# Side-chain mutations in a minibinder against a bacterial diphosphokinase

A tyrosine, lying on a helix among alanines, leucines and charged side chains, marks the binding site considered here. The target is bacterial 2-amino-4-hydroxy-6-hydroxymethyldihydropteridine diphosphokinase, an enzyme of folate synthesis, and the binder is a 77-residue miniprotein that faces it with two helices. All structures and changes in binding described below are predicted, and none is measured.

Target sequence: MAILSLSLGSNIDVDINIHSAVTALQEKFSDLRCSSVYESEAIGFVGDKFLNLVAVTNCEADLQYIVDYLKALEDALGRDRSQPRFSARPIDIDILAYGEVSGSACGISLPRAEITQNAFVLRPLAELLPDSVHCPDGLTYAELWENFDQSSQKLWRIDLDRQQRLTNSS

Starting binder: QEEEEEEEDEEELEEERELYREFLRIFKEFDKAFDKGKGGGSSKSAEEFIKAFREMFKEYRKYLKRMRERRRRRRRR

The two are predicted to dock like this:
């Protein structure tokens, strides 16, 4: 049993794509916890504003199963692309960390470098797991966020009304 | 007038609940198909199952977009 930390991101039909991804992940992982949703400036992309959140859960599956499952889920959720492909990212689900896994495994490198590089990863991660330690530097996520140059990357918390309504109906 | 708006809101909420149940139904079939295919290895039939469920999610997302537009039009009235 290890903590699986995921980054979710979207910049097209974001209310639908994020809701669908969160709903599917909550059904797969019954103890899933999600951060607030954050809006950031588009970095290196042409398109709408990016929305991002982090989700965490306890998981027993091996890393290869998780990698394969999330890739299939991304494919299933992002199949209907009526928008120009080069200007949009419908849904990304990235593994940030998985327990004590360190280094290259299963075609990915964990913990992800983006944890210390991107406010849209670090802030929501620190929101959910403030006291958890980022093993490469021995600091907690809360300490990393406090030390982060927050003015360098603009980030805003937002509220998605649609997600609230649908979750209340279950 | 206000009574009609409440009835439309309740109908919209019930439609949202039904769409949510349908999404869960489709996802559970996706989840079962993924495990069946991965349990037997990465076979051609597993890829076909995943492709079929991607097309089902495509149709589900079309329904969600129509409901979002319908809700936005009602809120402006």
């Amino acid at each position: 049993m290890a903590i699986l930390s995921l980054s979710l991101g979207s910049n097209i039909d974001v209310d639908i794509n994020i809701h669908s991804a969160v709903t599917a992940l909550q059904e797969k992982f019954s103890d899933l916890r999600c951060s607030s949703v954050y809006e950031s400036e588009a970095i290196g992309f042409v398109g709408d504003k990016f929305l991002n959140l982090v989700a965490v859960t306890n998981c027993e599956a091996d890393l290869q199963y998780i990698v394969d499952y999330l890739k299939a889920l991304e494919d299933a959720l992002g199949r209907d692309r009526s928008q120009p492909r080069f200007s949009a990212r419908p849904i990304d689900i990235d593994i940030l960390a998985y327990g004590e896994v360190s280094g290259s495994a299963c075609g990915i490198s964990l913990p992800r470098a983006e944890i210390t590089q991107n406010a849209f990863v670090l802030r929501p991660l620190a929101e959910l797991l403030p006291d958890s330690v980022h093993c490469p530097d021995g600091l907690t996520y809360a300490e990393l966020w406090e030390n982060f140059d927050q003015s360098s990357q603009k980030l805003w918390r937002i509220d998605l009304d649609r997600q609230q309504r649908l979750t209340n109906s279950s | 007038q206000e009574e009609e708006e409440e009835e439309e809101d309740e109908e919209e909420l019930e439609e949202e609940r039904e769409l949510y149940r349908e999404f869960l139904r489709i996802f559970k079939e996706f989840d079962k198909a993924f495990d069946k295919g991965k349990g037997g290895g990465s076979s051609k039939s597993a890829e076909e199952f995943i492709k079929a469920f991607r097309e089902m999610f495509k149709e589900y997302r079309k329904y969600l977009k129509r409901m979002r537009e319908r809700r936005r039009r009602r809120r402006r009235r």

Each variant is made from the best design so far and compared with it.

## 1. Positions 31 and 72

The first variant changes aspartate 31 to leucine and arginine 72 to phenylalanine. Binder Asp31, in the first helix, forms a salt bridge with target Lys28 and a hydrogen bond with target Tyr69, while Arg72 has no stable contact.

The variant scores below the starting design. Leucine rests against the same target residues but can form neither polar bond, which probably matters more than the change at 72, still out of contact.

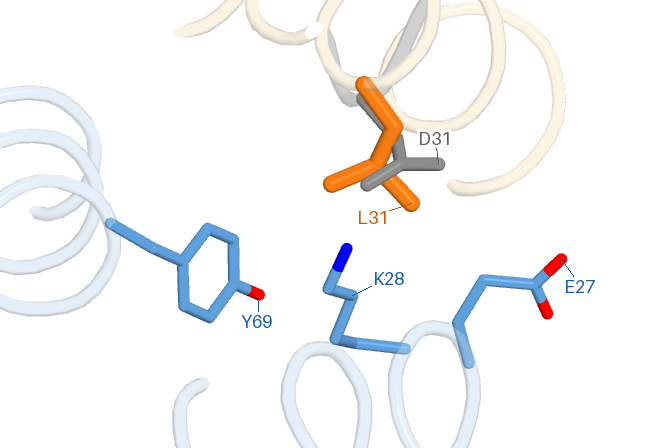
Aspartate 31 to leucine near target Glu27, Lys28 and Tyr69, with the old side chain in gray, the new in orange and target residues in blue. Here and below, any dashes link polar atoms that lie close in one sampled model; a bond that most other predictions lack is treated as absent in the text.

## 2. Positions 12, 20 and 57

Three mutations come together: glutamate 12 to phenylalanine, tyrosine 20 to aspartate and phenylalanine 57 to lysine. Glu12 has no lasting partner, Tyr20 lies against target Thr23, and Phe57, in the second helix, covers target Ala76.

The predicted effect is strongly negative. No reliable binding arrangement emerges, so the loss cannot be traced to a particular mutation.

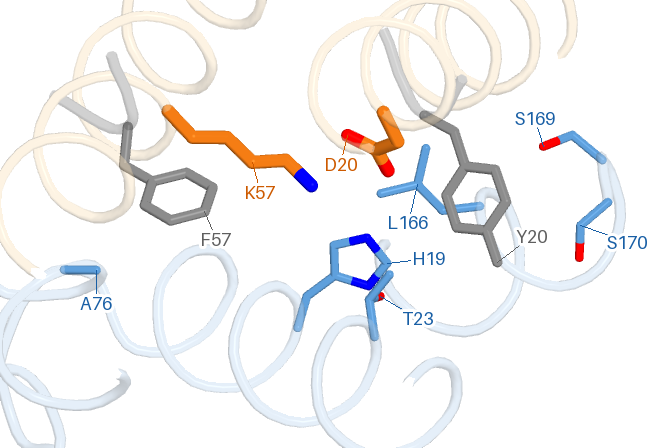
Tyrosine 20 to aspartate and phenylalanine 57 to lysine, overlaid on the earlier pose near target His19, Thr23 and Ala76.

## 3. Positions 12 and 38

This variant changes glutamate 12 to glutamine and lysine 38 to methionine. Glu12 is free of the target, whereas Lys38, in the binder's loop, leans on target Asp68 and pairs with its charge.

The pair is predicted to be neutral and is not kept. Gln12 stays free and Met38 only grazes Asp68, suggesting that this salt bridge contributes little.

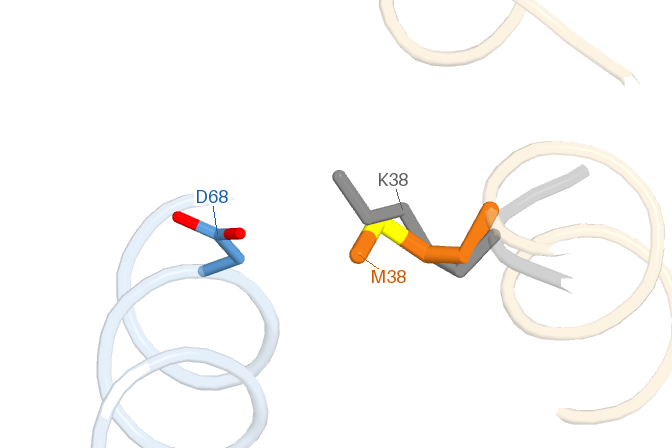
Lysine 38 to methionine beside target Asp68.

## 4. Positions 34 and 72

Here the mutations are phenylalanine 34 to leucine and arginine 72 to lysine. Phe34 sits among target Tyr65, Asp68, Tyr69 and Ala72, and Arg72 makes no regular contact.

The variant scores far below the starting design, and its placement on the target is uncertain. Since the change at 72 is conservative, the likelier cause is that leucine cannot fill the space of the aromatic ring.

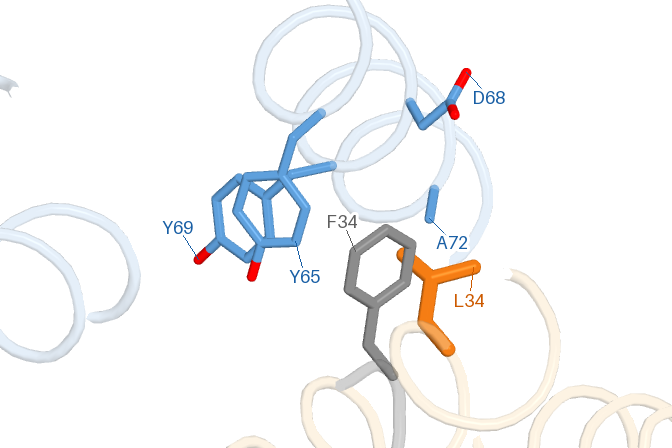
Phenylalanine 34 to leucine with target Tyr65, Asp68, Tyr69 and Ala72.

## 5. Positions 24 and 55

The binder receives leucine 24 to threonine and glutamate 55 to aspartate. Leu24 rests on target Glu27, while Glu55 has no stable partner.

The combination is predicted to be deleterious. Thr24 still reaches Glu27 and Asp55 remains unengaged, so the contacts offer no clear explanation. Both new residues favor helices less, which may contribute.

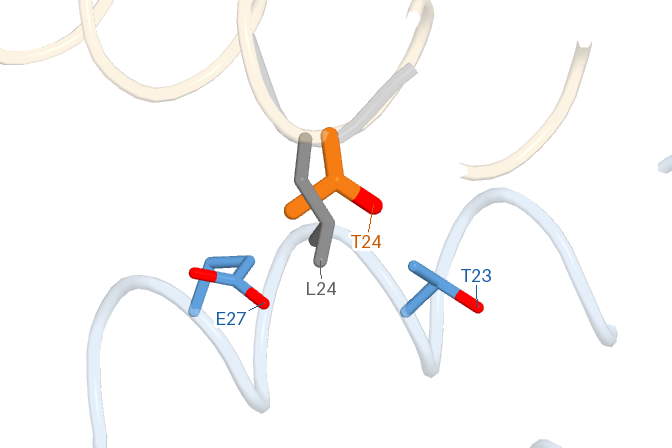
Leucine 24 to threonine near target Thr23 and Glu27.

## 6. Positions 31, 65 and 71

This variant combines aspartate 31 to tyrosine, lysine 65 to tryptophan and arginine 71 to tryptophan. Asp31 bonds to target Lys28 and Tyr69. Lys65 pairs with target Asp13 and touches Ile16, and Arg71 lies near the like charges of target Arg162 and Arg165.

It scores far below the starting design, with no dependable model of the complex. Replacing salt-bridging residues with bulky rings is a plausible cause, although the three effects cannot be separated.

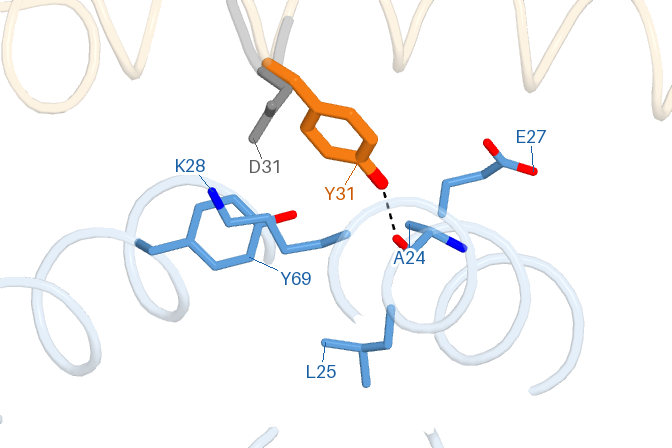
Aspartate 31 to tyrosine near target Glu27, Lys28 and Tyr69.

## 7. Position 35

The only mutation is aspartate 35 to serine, at a residue that hydrogen-bonds to target Tyr65.

The predicted effect is negative. Serine keeps the hydrogen bond, but binder Phe30 loses contact with target Ala76. The missing negative charge near target Lys28 may also matter.

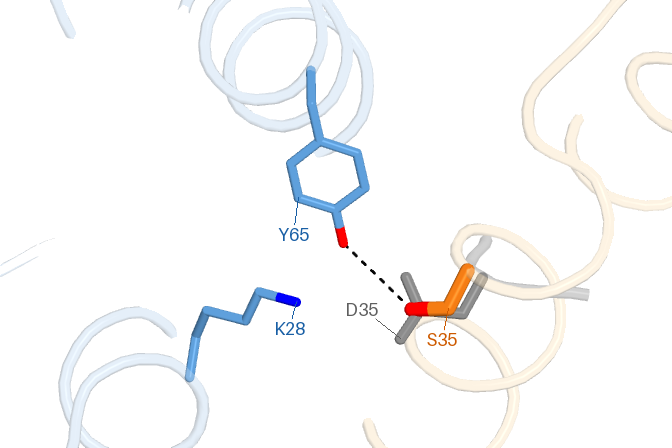
Aspartate 35 to serine with target Lys28 and Tyr65.

## 8. Position 38

This variant changes lysine 38 to tyrosine, replacing the loop residue that forms a salt bridge with target Asp68.

It scores above the starting design and becomes the best design so far. Tyr38 hydrogen-bonds to Asp68 and lies against both that residue and target Tyr65. The ring seems to add packing that neither lysine nor methionine supplies, while keeping a polar bond.

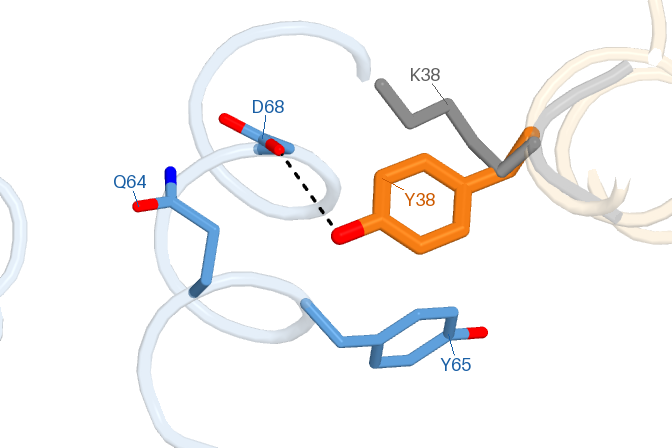
Lysine 38 to tyrosine with target Gln64, Tyr65 and Asp68.

## 9. Position 30

Next comes phenylalanine 30 to leucine. The ring occupies a largely nonpolar patch formed by target Tyr69, Ala72, Leu73 and Ala76.

The mutation is predicted to be strongly deleterious. Leu30 holds no stable contact, and binder Phe23, Phe27 and Phe34 each lose some packing. The small alanines probably leave a hollow that leucine is too short to fill.

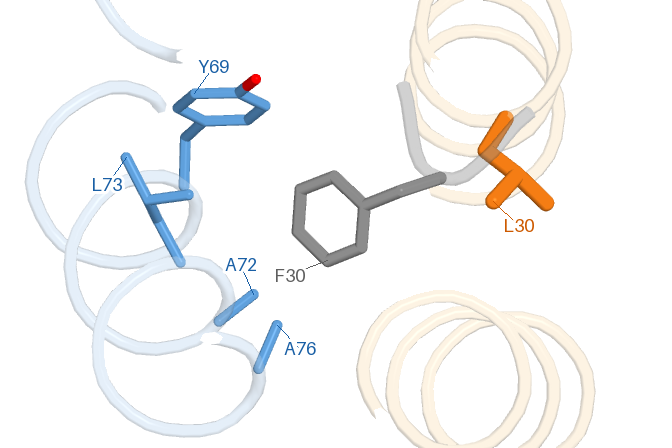
Phenylalanine 30 to leucine with target Tyr69, Ala72, Leu73 and Ala76.

## 10. Positions 53 and 57

The second helix receives phenylalanine 53 to methionine and phenylalanine 57 to lysine. Phe53 only brushes target Ala76, and Phe57 at this stage rests on target Leu77.

The predicted effect is positive, and both mutations are carried forward. The binder repositions, with Met53 lightly touching target Ser20, Ala76 and Leu77. Lys57 meets target Ile16 and hydrogen-bonds to Asn17 and the Leu77 backbone. Flexible side chains may suit this partly polar area, though neither mutation is tested alone.

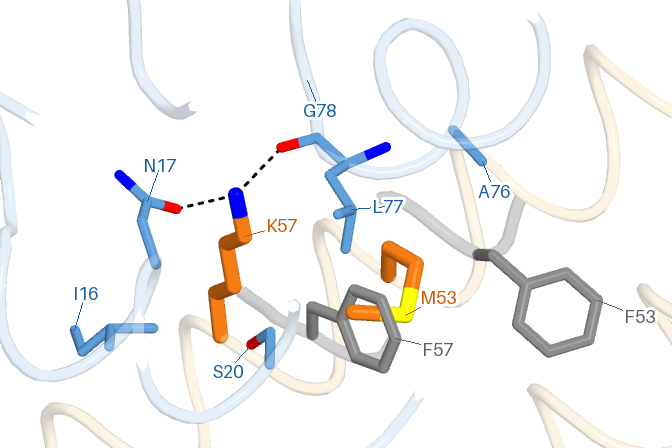
Phenylalanine 57 to lysine and phenylalanine 53 to methionine, with the old binder overlaid on the new pose near target Ile16, Asn17, Ala76 and Leu77.

## 11. Positions 20 and 28

This variant pairs tyrosine 20 to tryptophan with lysine 28 to arginine. Binder Tyr20 touches target Thr23, and binder Lys28 lies against target Glu27.

It scores above the best design so far and replaces it. Trp20 keeps the Thr23 contact, while Arg28 forms a salt bridge with Glu27. The binder moves again, restoring the bridge from its Asp31 to target Lys28. Better charge pairing is a plausible source of the gain.

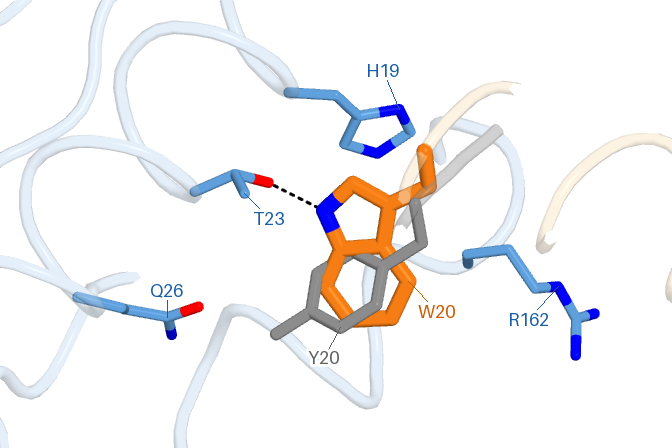
Tyrosine 20 to tryptophan near target His19, Thr23, Gln26 and Arg162.

## 12. Positions 13, 44 and 71

The mutations are leucine 13 to glutamate, lysine 44 to arginine and arginine 71 to glutamine. Only Arg71 consistently engages the target, now through salt bridges with its Asp13 and Asp15.

The set is predicted to be neutral and is not adopted. The first two positions remain out of contact, and Gln71 settles against target Ile16, perhaps offsetting the lost bridges.

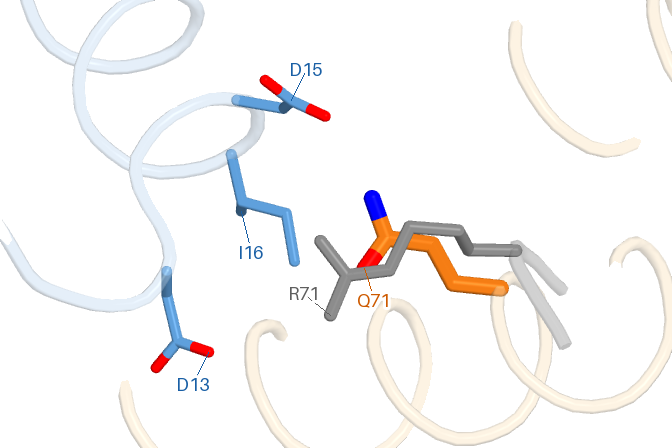
Arginine 71 to glutamine with target Asp13, Asp15 and Ile16.

## 13. Positions 13, 20 and 71

Leucine 13 to glutamate and arginine 71 to glutamine return, joined by tryptophan 20 to aspartate. Leu13 is unengaged, Arg71 bridges to target Asp13 and Asp15, and Trp20 rests on target Thr23.

The combination is predicted to be beneficial, and all three mutations are kept. Glu13 stays free, Gln71 again meets target Ile16, and Asp20 hydrogen-bonds to target His19. Comparison with variant 12 points to Asp20, although that variant also differed at position 44. Asp20 and Lys57 both appeared in variant 2, so its low score may reflect Phe12 or the different background.

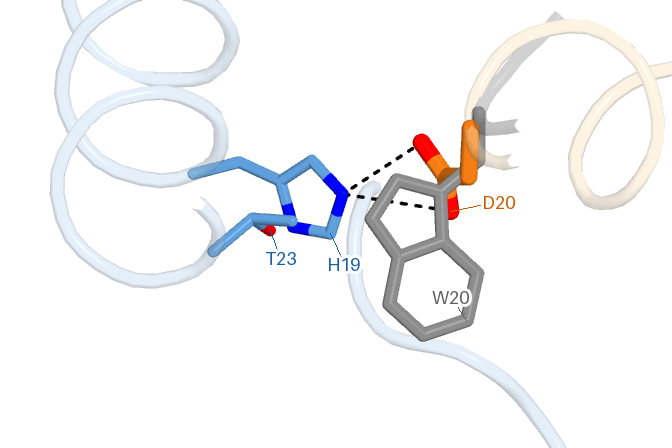
Tryptophan 20 to aspartate with target His19 and Thr23.

## 14. Positions 24, 71 and 74

This variant carries leucine 24 to glutamate, glutamine 71 to asparagine and arginine 74 to histidine. Leu24 spans target Thr23 and Glu27, Gln71 touches target Ile16, and Arg74 has no stable partner.

It scores below the best design so far. Glu24 puts a negative charge beside Glu27, the shorter Asn71 loses Ile16, and His74 stays free. The binder shifts and its Phe23 loses much of its packing, possibly in response to the charge repulsion.

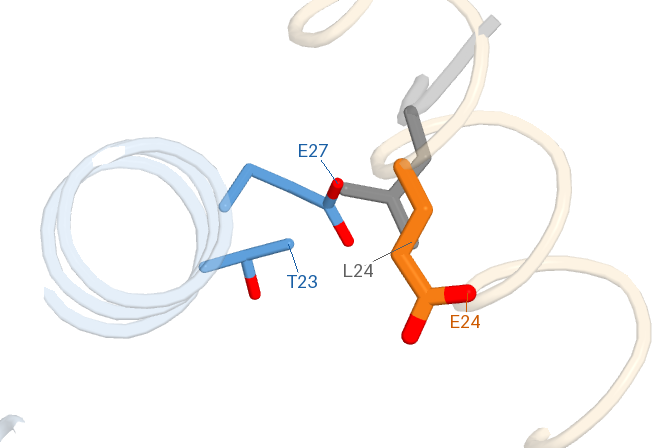
Leucine 24 to glutamate near target Thr23 and Glu27.

## 15. Positions 27 and 68

The mutations here are phenylalanine 27 to glutamine and arginine 68 to serine. Phe27 contacts target Ala24, Glu27, Tyr69 and Leu73, and Arg68 pairs with target Asp13.

The predicted effect is strongly negative. Gln27 retains only Ala24 and Glu27, Ser68 makes no lasting contact, and the binder is displaced. The lost nonpolar packing and the lost salt bridge could both be responsible.

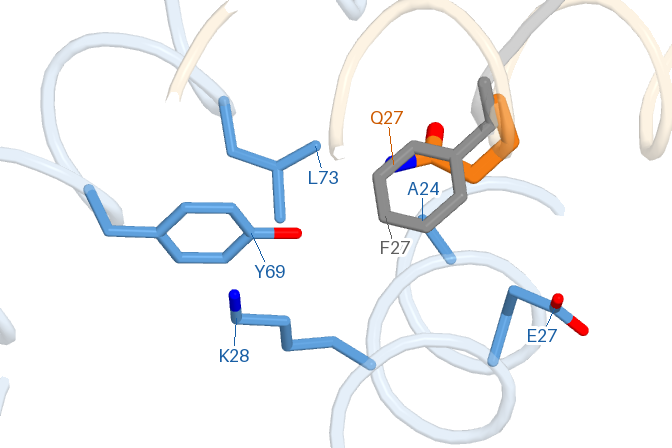
Phenylalanine 27 to glutamine with target Ala24, Glu27, Lys28, Tyr69 and Leu73.

## 16. Position 56

This variant changes methionine 56 to phenylalanine, at a residue lying against target Ala76.

It scores level with the best design so far and is not kept. The ring also reaches target Leu77, but binder Leu64 and Gln71 lose target Ile16, so gains and losses may cancel.

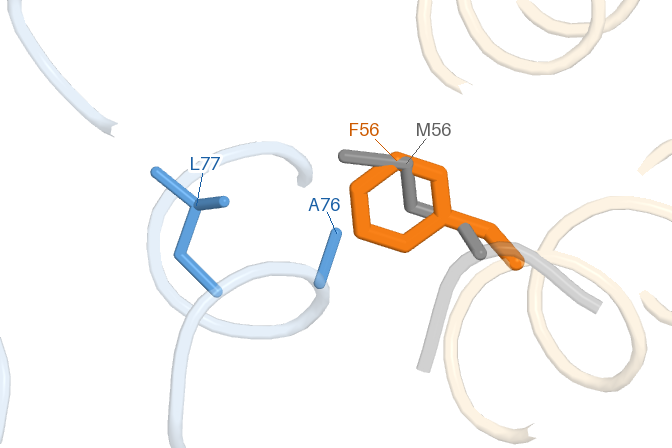
Methionine 56 to phenylalanine with target Ala76 and Leu77.

## 17. Positions 27 and 60

The binder receives phenylalanine 27 to tryptophan and tyrosine 60 to methionine. Phe27 sits among target Ala24, Glu27, Tyr69 and Leu73. Tyr60 hydrogen-bonds to target Asn17 and Ser20 and rests on Ser20 and Leu77.

The pair is predicted to be strongly deleterious. Trp27 keeps the old contacts and adds a hydrogen bond to Tyr69, whereas Met60 retains only Leu77. Loss of the tyrosine's hydrogen bonds is a likely cause, but crowding by tryptophan cannot be excluded.

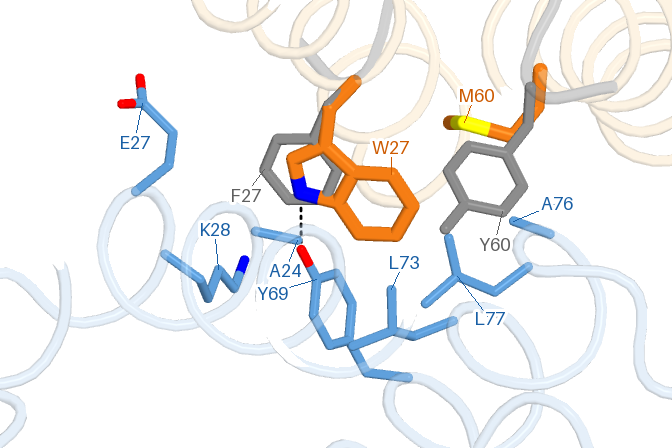
Phenylalanine 27 to tryptophan and tyrosine 60 to methionine near target Ala24, Glu27, Tyr69, Leu73 and Leu77.

## 18. Positions 31, 56 and 63

This variant combines aspartate 31 to glutamate, methionine 56 to phenylalanine and tyrosine 63 to valine. Asp31 bonds to target Lys28 and Tyr69, Met56 touches target Ala76, and Tyr63 touches target Ile16.

The predicted effect is neutral, and the mutations are not retained. Glu31 keeps the Tyr69 hydrogen bond but loses Lys28 and approaches the like charge of target Glu27, while Val63 loses Ile16. Phe56 again reaches target Leu77, and binder Lys57 pairs with target Asp75, which may compensate.

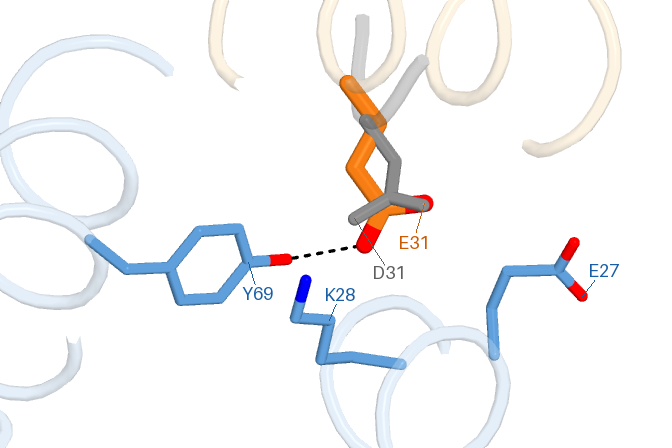
Aspartate 31 to glutamate with target Glu27, Lys28 and Tyr69.

## The resulting design

The best design overall is variant 13, which scores far above the start and has a confidently predicted interface. Its substitutions are Glu13, Asp20, Arg28, Tyr38, Met53, Lys57 and Gln71.

Final binder: QEEEEEEEDEEEEEEERELDREFLRIFREFDKAFDKGYGGGSSKSAEEFIKAMREMKKEYRKYLKRMRERQRRRRRR

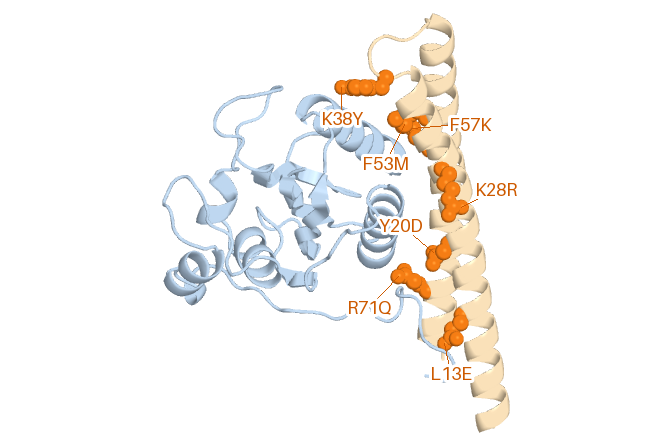
The final complex, with the target in pale blue, the binder in pale orange and side chains that differ from the start as orange spheres.

## What the predictions favor at this site

The predictions favor a row of phenylalanines at binder positions 23, 27, 30 and 34, covering the target from Ala24 and Leu77 across to Tyr69 and Tyr65. The evidence is most direct for Phe30, while Phe27 and Phe34 are changed only alongside other residues and Phe23 is untested. Tyrosines that both pack and hydrogen-bond appear to suit position 38, against target Tyr65 and Asp68, and position 60, against target Asn17 and Ser20.

Around this core, the favored side chains complement their partners: aspartates at 31 and 35 for target Lys28 and the neighboring tyrosines, Asp20 for target His19, Arg28 for target Glu27 and Arg68 for target Asp13. Methionine and lysine together suit 53 and 57, near target Asp75 and Ala76, and leucine is preferred at 24.

The changes to avoid, on these predictions, are shrinking the central aromatic rings, removing the acid at 31 or 35, giving up the hydrogen bonds of Tyr60, and placing a polar or acidic residue at 24, next to target Glu27.